# A helical minibinder against a Pseudomonadota kinase inhibitor protein

A lone tryptophan marked the site on this target, a kinase inhibitor protein from Pseudomonadota. It lay just beyond a glycine-rich loop, near an aspartate and a helix rich in phenylalanine. All structures and binding outcomes described here were computed, and none was measured experimentally.

Target sequence: MFKLWSNSYKEGDTMPKAQCFNGMGQDGDNLSPSLFWENAPKGTKSFVITMFDPDAPTGSGWWHWVVVNIPATVTHLEEGASSKKMPEDSIQIRNDFSFYEYGGAAPPPGVKHRYIITIHAMDVEKLDITKDVSPAFVGFNTHFHSLGSAQLTCFVETEK

Starting binder: RLSYEEELAQIEQELQAMLDRAERDKEEGGSEKEFFDAAEEAFNRYDRKRARLIARWMFGLDR

Backbone model:
């Protein structure tokens, strides 16, 4: 079974301060979580990783992190990899904060938000895209090329 | 005039119309590459308009 986990937090946890955004009212460190995966489907040639908040009050969610073209030989990312060192050939797409790396949680107060990390096992070695494509277009590509996916979810609720 | 929801719906309708056109062109003999290039443009246009809409309403720039 294709499996995704972290040493930064467990499925269903509250997002650790380290992973929360370092602005917009949040006093986090904006460090991408460590991520580990195994048992990708046969035929996997690359991975896409996203973090998406479907509960953001935009009517269309908020893309916190979008990474494409992670080589099939890669099995993990260290905590903070987004700002430190990502796998060779991978591309971090401009997120909804308008920068090219992990953006941690900064939800409005009083509502619990899901932060869903998804890894997609892709049947192509590379998507031929630039870092400035929309995150939704990456989602469009996963619809056509994903062999399977695994998810890891944490939550944030900021008190009023 | 238009509510946030109405403006977002217009942007989403434009996206869907462009994607429908790309799909018809592919069904009529267009290449896979042409299909994804057209879809990329549709999503980029959507993303730019969505970003502007969010900035106006969430940050109060037009209110």
């Amino acid at each position: 079974m294709f499996k995704l986990w972290s040493n930064s937090y467990k499925e269903g946890d509250t997002m650790p301060k380290a992973q929360c955004f370092n602005g917009m009212g949040q006093d986090g460190d904006n460090l991408s979580p460590s991520l580990f995966w195994e048992n990708a489907p046969k035929g996997t040639k690359s991975f896409v990783i996203t973090m998406f908040d479907p509960d953001a009050p935009t009517g269309s969610g908020w893309w916190h992190w979008v990474v494409v073209n992670i080589p099939a030989t890669v099995t993990h990312l260290e905590e903070g990899a987004s700002s430190k060192k990502m796998p060779e050939d991978s591309i971090q797409i401009r997120n909804d904060f308008s920068f090219y790396e992990y953006g941690g949680a900064a939800p409005p107060p009083g509502v619990k938000h899901r932060y869903i990390i998804t890894i997609h096992a892709m049947d192509v070695e590379k998507l031929d895209i630039t870092k400035d494509v929309s995150p939704a277009f990456v989602g469009f590509n996963t619809h056509f090329h994903s062999l399977g996916s695994a998810q890891l979810t944490c939550f944030v609720e900021t008190e009023k | 005039r238009l509510s946030y929801e109405e403006e977002l719906a217009q942007i989403e309708q434009e996206l869907q119309a462009m994607l429908d056109r790309a799909e018809r062109d592919k069904e009529e003999g267009g290449s896979e590459k042409e299909f994804f290039d057209a879809a990329e443009e549709a999503f980029n246009r959507y993303d730019r308009k969505r970003a502007r809409l969010i900035a106006r309403w969430m940050f109060g720039l037009d209110r």

Helix 2 of the binder supplied most of the starting interface. Its earlier turns covered target Phe137, Phe140 and Phe144, and its later turns reached target Ser60, Trp62 and Asp96. Helix 1 rested against the loop at target Thr58 and Gly59. Each design was made by substitution in the best binder so far, called the reference, and compared with it.

## Around target Asp96 and the glycine-rich loop

Design 1 introduced A51H in helix 2, where the alanine had no lasting contact with the target. With histidine in place, the target was predicted to be engaged better than by the starting binder. His51 formed a hydrogen bond to target Asp96, suggesting that the longer, polar side chain reached a partner unavailable to a methyl group. This design became the reference.

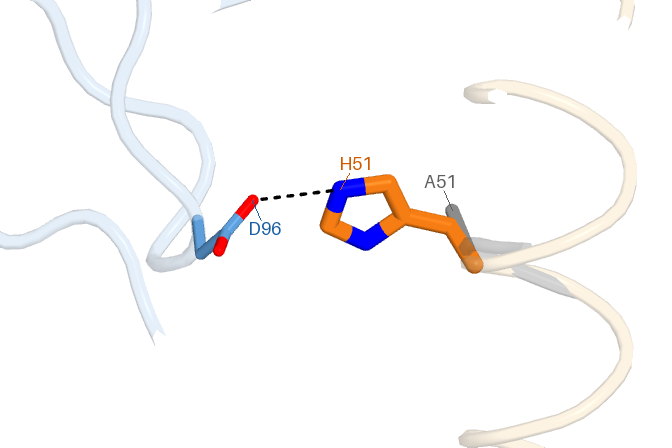
A51H beside target Asp96, with the old side chain in gray, the new one in orange and the target in blue. Here and below, any dashes link polar atoms that lie close in one sampled model; the description keeps to bonds found in a majority of the models.

Design 2 combined E12R, E40Q and R50A. Binder Glu12 had grazed target Gly59, and Glu40 had rested on target Val133 and Phe137. Binder Arg50 had formed a salt bridge with target Asp96 and hydrogen bonds to target Ser60 and the Gly61 backbone. This sequence was predicted to bind far more loosely and was dropped. It could not be placed reliably on the target. Losing the arginine's polar network was a plausible cause, though inseparable from the other changes.

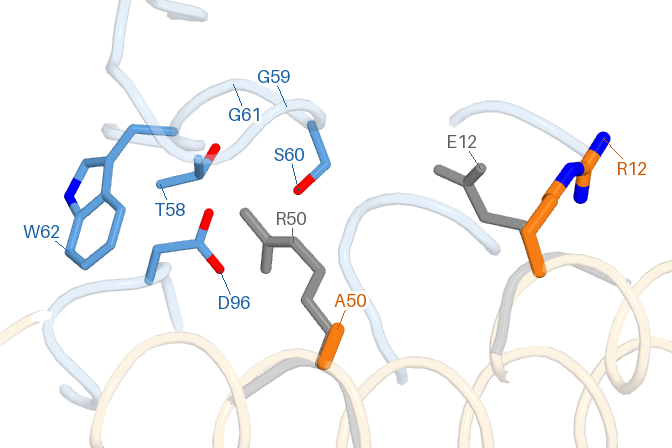
R50A and E12R laid onto the earlier design's pose, with target Thr58 through Trp62 and Asp96.

Design 3 joined R50A to F36L and F43K. Besides the arginine facing target Asp96, this replaced Phe36, which lay against target Phe137, Phe140, Asn141 and Phe144, and Phe43, which covered target Ala136, Phe137 and Phe140. Per the model, the set probably impaired recognition severely. No dependable binding arrangement emerged. A smaller side chain and a new charge on the nonpolar patch may have compounded the missing salt bridge.

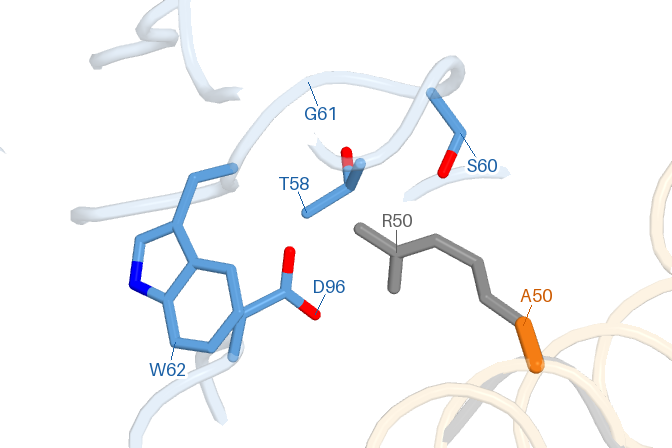
R50A superimposed on the earlier design's pose, with target Thr58, Ser60, Gly61, Trp62 and Asp96.

Design 4 carried E40Y, F43I and R50K. Binder Glu40 and Phe43 had shared target Phe137, while Arg50 had linked target Ser60 and Asp96. With these substitutions, predicted engagement was far worse than for the reference, and the binder's position was uncertain. Lysine kept the charge but lacked arginine's spread of hydrogen-bond donors, and isoleucine lacked a flat ring. Either difference, or the bulky tyrosine, could have mattered.

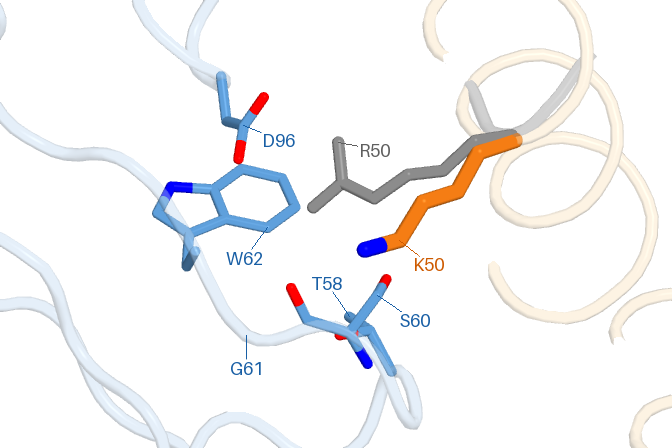
R50K laid onto the earlier design's pose, near target Thr58, Ser60, Gly61, Trp62 and Asp96.

Design 5 made E12F, F43R and I54L. Binder Glu12 had bordered target Gly59, Phe43 had faced the target's aromatic helix, and Ile54 had leaned on target Thr58 and Trp62. The sequence bound much more loosely in the prediction, with no trustworthy pose. Placing a charged arginine against nonpolar rings seemed the likeliest cost, although it was not tested alone.

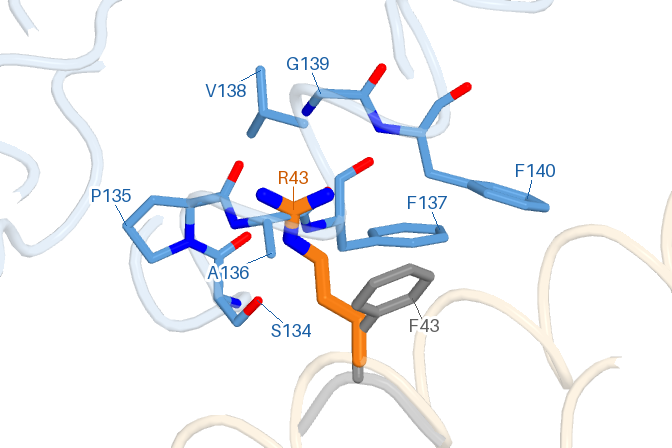
F43R superimposed on the earlier design's pose, with target Ser134 through Phe140.

Design 6 comprised Y4R, L19V and R50E. Binder Tyr4 had lain against target Thr58 and hydrogen-bonded to its backbone, Leu19 had brushed target Phe140, and Arg50 had paired with target Asp96. The model indicated that recognition was probably greatly impaired, and it settled on no clear complex. Repulsion between the new glutamate and target Asp96 may have added to the loss of the tyrosine's hold on the loop.

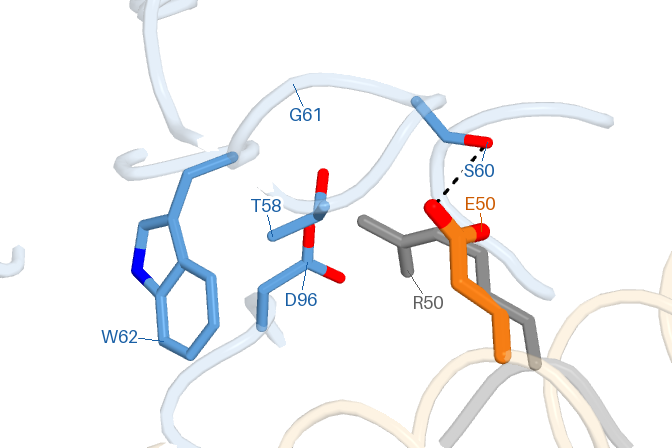
R50E with target Thr58, Ser60, Gly61, Trp62 and Asp96.

## The aromatic patch and the helix 1 flank

Design 7 changed only the binder ring that spanned target Phe137, Phe140, Asn141 and Phe144, through F36M. With methionine in place, the target was predicted to be engaged worse than by the reference. Met36 still touched target Phe137 and Phe140 but no longer met Asn141 or Phe144. A slender, flexible chain apparently could not cover the patch as broadly as a ring, despite being hydrophobic.

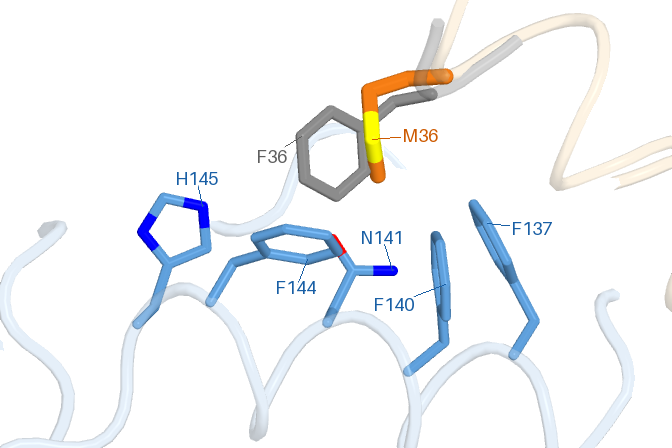
F36M with target Phe137, Phe140, Asn141, Phe144 and His145.

Design 8 brought together F43Y, D47E and I54K. Binder Phe43 had sat on the aromatic patch, Asp47 on target Ser134 near the like-charged Asp96, and Ile54 on target Thr58 and Trp62. Computed binding was far looser, and no reliable contacts could be read. A buried hydroxyl, a longer acid near target Asp96, or a charge replacing nonpolar packing could each have contributed.

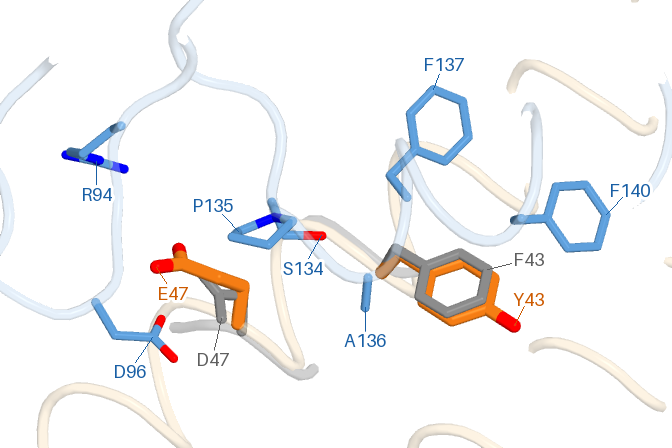
F43Y and D47E with target Arg94, Asp96, Ser134 through Phe137, and Phe140.

Design 9 placed Q10L in helix 1, where the glutamine had no persistent target partner. Per the model, the substitution probably left recognition intact. Leu10 found no partner either, as would be expected for a position outside the interface. It was not carried forward.

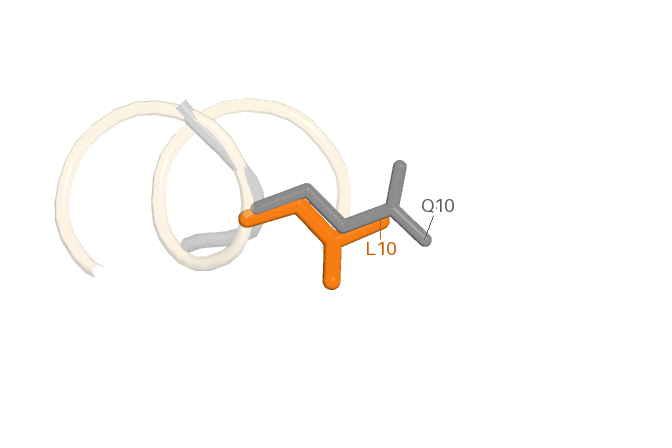
Q10L, with no target residue close enough to be drawn.

Design 10 contained L8F, E40R and F43L. Binder Leu8 had touched target Gly59, while Glu40 and Phe43 had met target Phe137 and its neighbors. With these in place, modelled engagement fell far below that of the reference, and the pose was unresolved. Crowding at the loop, charge reversal and loss of an aromatic face were all possible explanations.

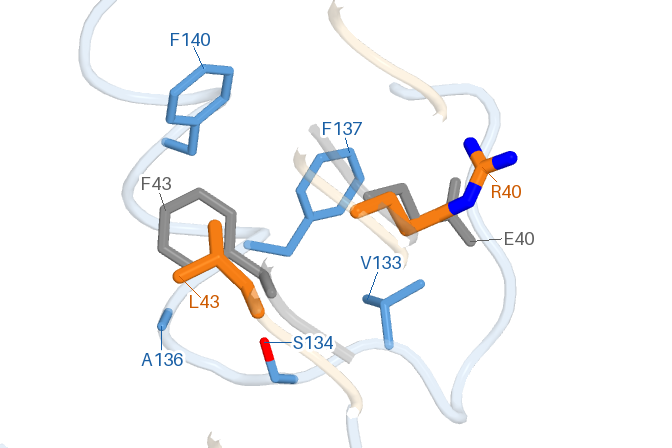
F43L and E40R with target Val133, Ser134, Ala136, Phe137 and Phe140.

Design 11 tested E12K, replacing a glutamate that had only skimmed target Gly59. The sequence was predicted to bind with essentially unchanged tightness. Lys12 gained a hydrogen bond to the backbone of target Gly59, but such a bond from a flexible side chain may have offered little over bonding to water. The reference still carried only A51H.

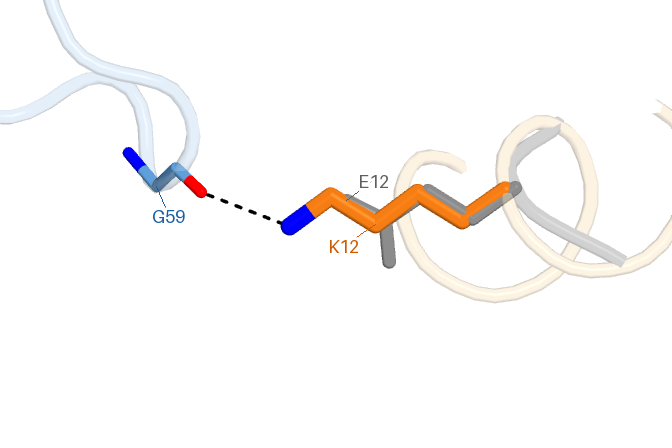
E12K beside target Gly59.

Design 12 used F43W to enlarge the ring lying on target Ala136, Phe137 and Phe140. According to the model, this probably damaged recognition severely, leaving no credible pose. Since tryptophan was also aromatic and largely nonpolar, the result suggested a close fit with little room for a bigger ring.

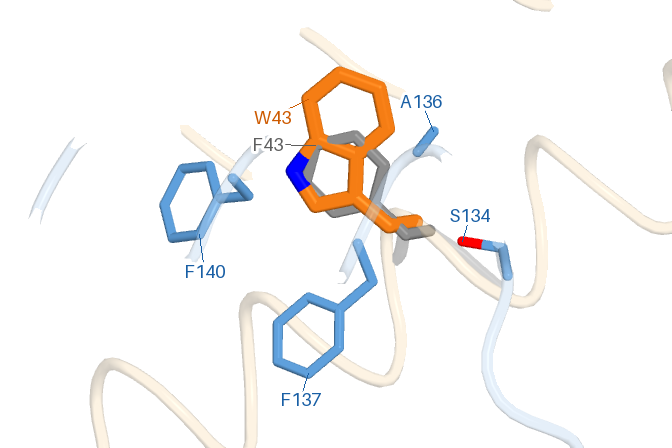
F43W with target Ser134, Ala136, Phe137 and Phe140.

Design 13 introduced E40V where the glutamate had stretched along target Val133 and Phe137. With valine there, the target was predicted to be engaged far worse than by the reference, and the binder had no well-defined placement. The earlier contacts did not explain so large a loss. Valine's shorter reach, missing charge or weaker preference for helices might have been responsible.

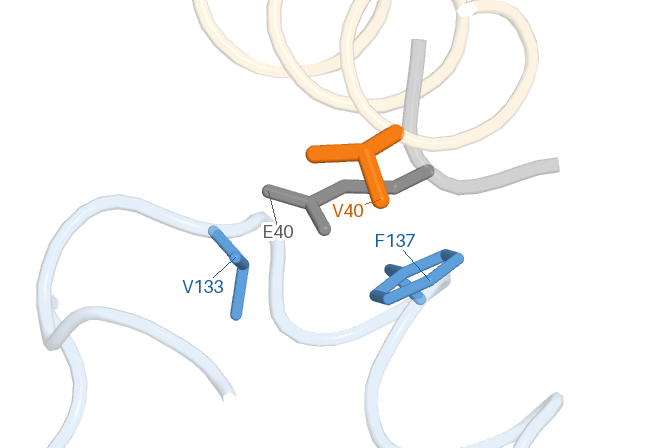
E40V with target Val133 and Phe137.

Design 14 applied F36S to the ring bridging target Phe137, Phe140, Asn141 and Phe144. The serine-containing sequence was computed to bind much more loosely, without a convincing pose. Together with the milder loss for methionine, this suggested that the position depended on broad nonpolar coverage, which a small polar side chain could not supply.

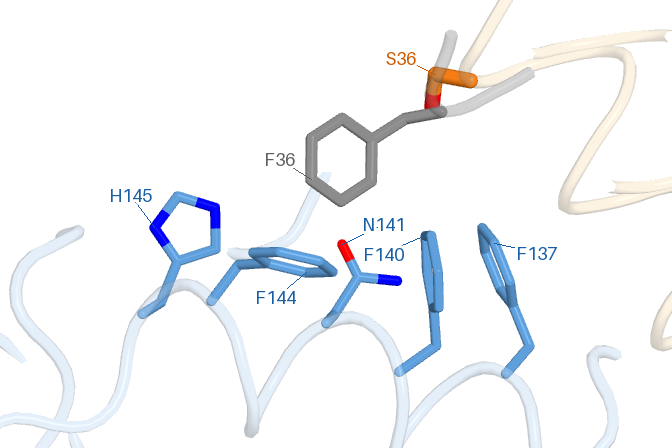
F36S with target Phe137, Phe140, Asn141, Phe144 and His145.

## Around target Ser60 and Ser134

Design 15 combined E12K, E41V and Y46W. Binder Glu12 had grazed target Gly59, Glu41 had made no sustained contact, and Tyr46 had lightly touched target Ser60 and Ala136. Per the model, the combination probably enhanced recognition, and it became the reference, with A51H retained.

Lys12 again bonded to the backbone of target Gly59, Val41 stayed out of contact, and Trp46 brushed target Ser60, Ser134 and Ala136. Because E12K alone had been neutral, the gain presumably involved one or both of the other substitutions, perhaps in concert with it. Tryptophan might have filled space at the interface edge, but its faint contacts did not establish a cause.

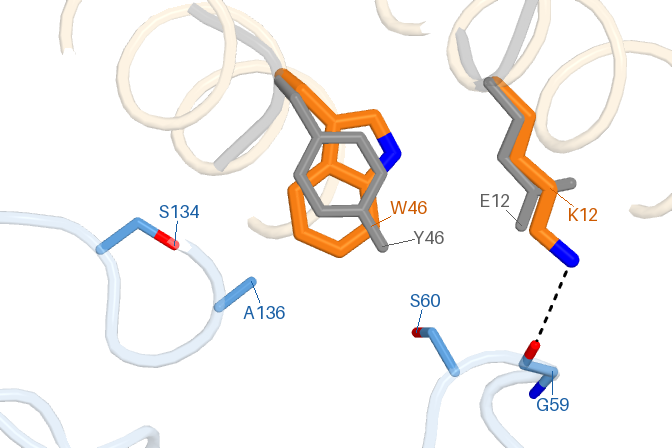
Y46W and E12K with target Gly59, Ser60, Ser134 and Ala136.

Design 16 added E40M, R50E and H51N to the new reference. Binder Glu40 had contacted target Val133 and Phe137, and both Arg50 and His51 had bonded to target Asp96. With these replaced, predicted engagement was far poorer, and no reliable complex was found. Presenting an acid to target Asp96 while changing both of its partners was a likely cause, although the methionine could also have contributed.

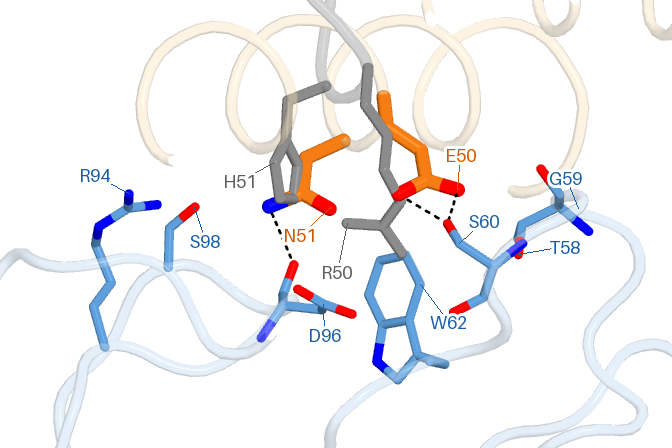
R50E and H51N with target Thr58, Gly59, Ser60, Trp62, Arg94, Asp96 and Ser98.

Design 17 made Y4E, L8F and D47T. Binder Tyr4 and Leu8 had held target Thr58 and Gly59, and in this reference Asp47 hydrogen-bonded to target Ser134. The sequence was predicted to bind far more loosely, in no definite orientation. Any benefit from removing a negative charge near target Asp96 was apparently outweighed, perhaps by disturbed loop packing or loss of the serine bond.

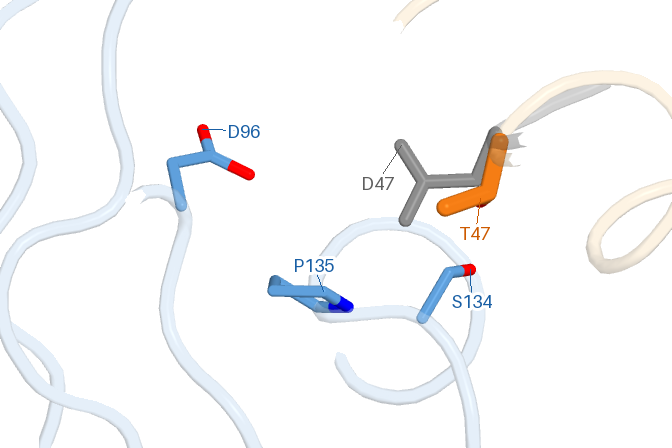
D47T with target Asp96, Ser134 and Pro135.

Design 18 carried K12N, F35L and R50D. Binder Lys12 had bonded to target Gly59, Phe35 had pressed against target Phe140 and Phe144, and Arg50 had connected target Ser60, Gly61 and Asp96. The model indicated that recognition was probably much impaired.

Asn12 and Leu35 made no lasting contacts, and Asp50 kept a hydrogen bond to target Ser60 without the rest of the arginine's network. Elsewhere, binder Phe36 lost target Phe137, and binder Met58 lost target Pro57 and Thr58. The interface seemed to have loosened at both ends, though no single substitution could be blamed.

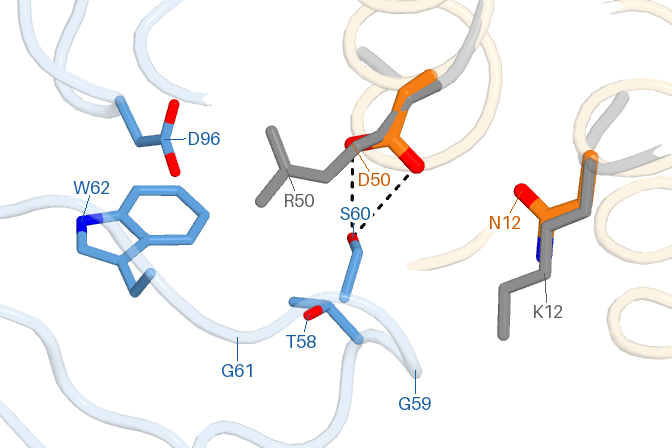
R50D and K12N with target Thr58 through Trp62 and Asp96.

## The whole interface

Design 15, carrying E12K, E41V, Y46W and A51H, was the best overall. It was predicted to bind far better than the starting sequence, and its interface was modelled with confidence.

Final binder: RLSYEEELAQIKQELQAMLDRAERDKEEGGSEKEFFDAAEVAFNRWDRKRHRLIARWMFGLDR

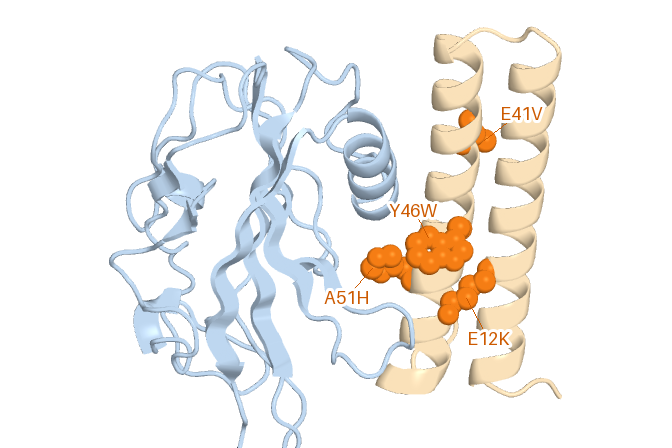
The final complex, with the target in pale blue, the binder in pale orange and side chains that differ from the start as orange spheres.

Against the target's aromatic helix, the predictions favored phenylalanine at binder positions 36 and 43, with glutamate at 40. Single substitutions supported these preferences, arguing against a slimmer or small polar side chain at 36, a larger ring at 43 and valine at 40. Binder Phe35 and Ala39 completed this nonpolar face.

Around target Asp96, the predictions favored hydrogen-bond donors, namely histidine at binder position 51 and probably arginine at 50. Every design that replaced Arg50 fared far worse, though each had other changes too. Binder Asn44 and Asp47 supplied polar partners for target Ser134, while binder Tyr4, Leu8, Ile54 and Met58 provided largely nonpolar packing along the target stretch from Pro57 to Trp62. Binder Lys12, Val41 and Trp46 were favored only as a group. Overall, the predictions favored keeping the closely fitted rings, and avoiding a charge at binder position 43 or an acid at 50.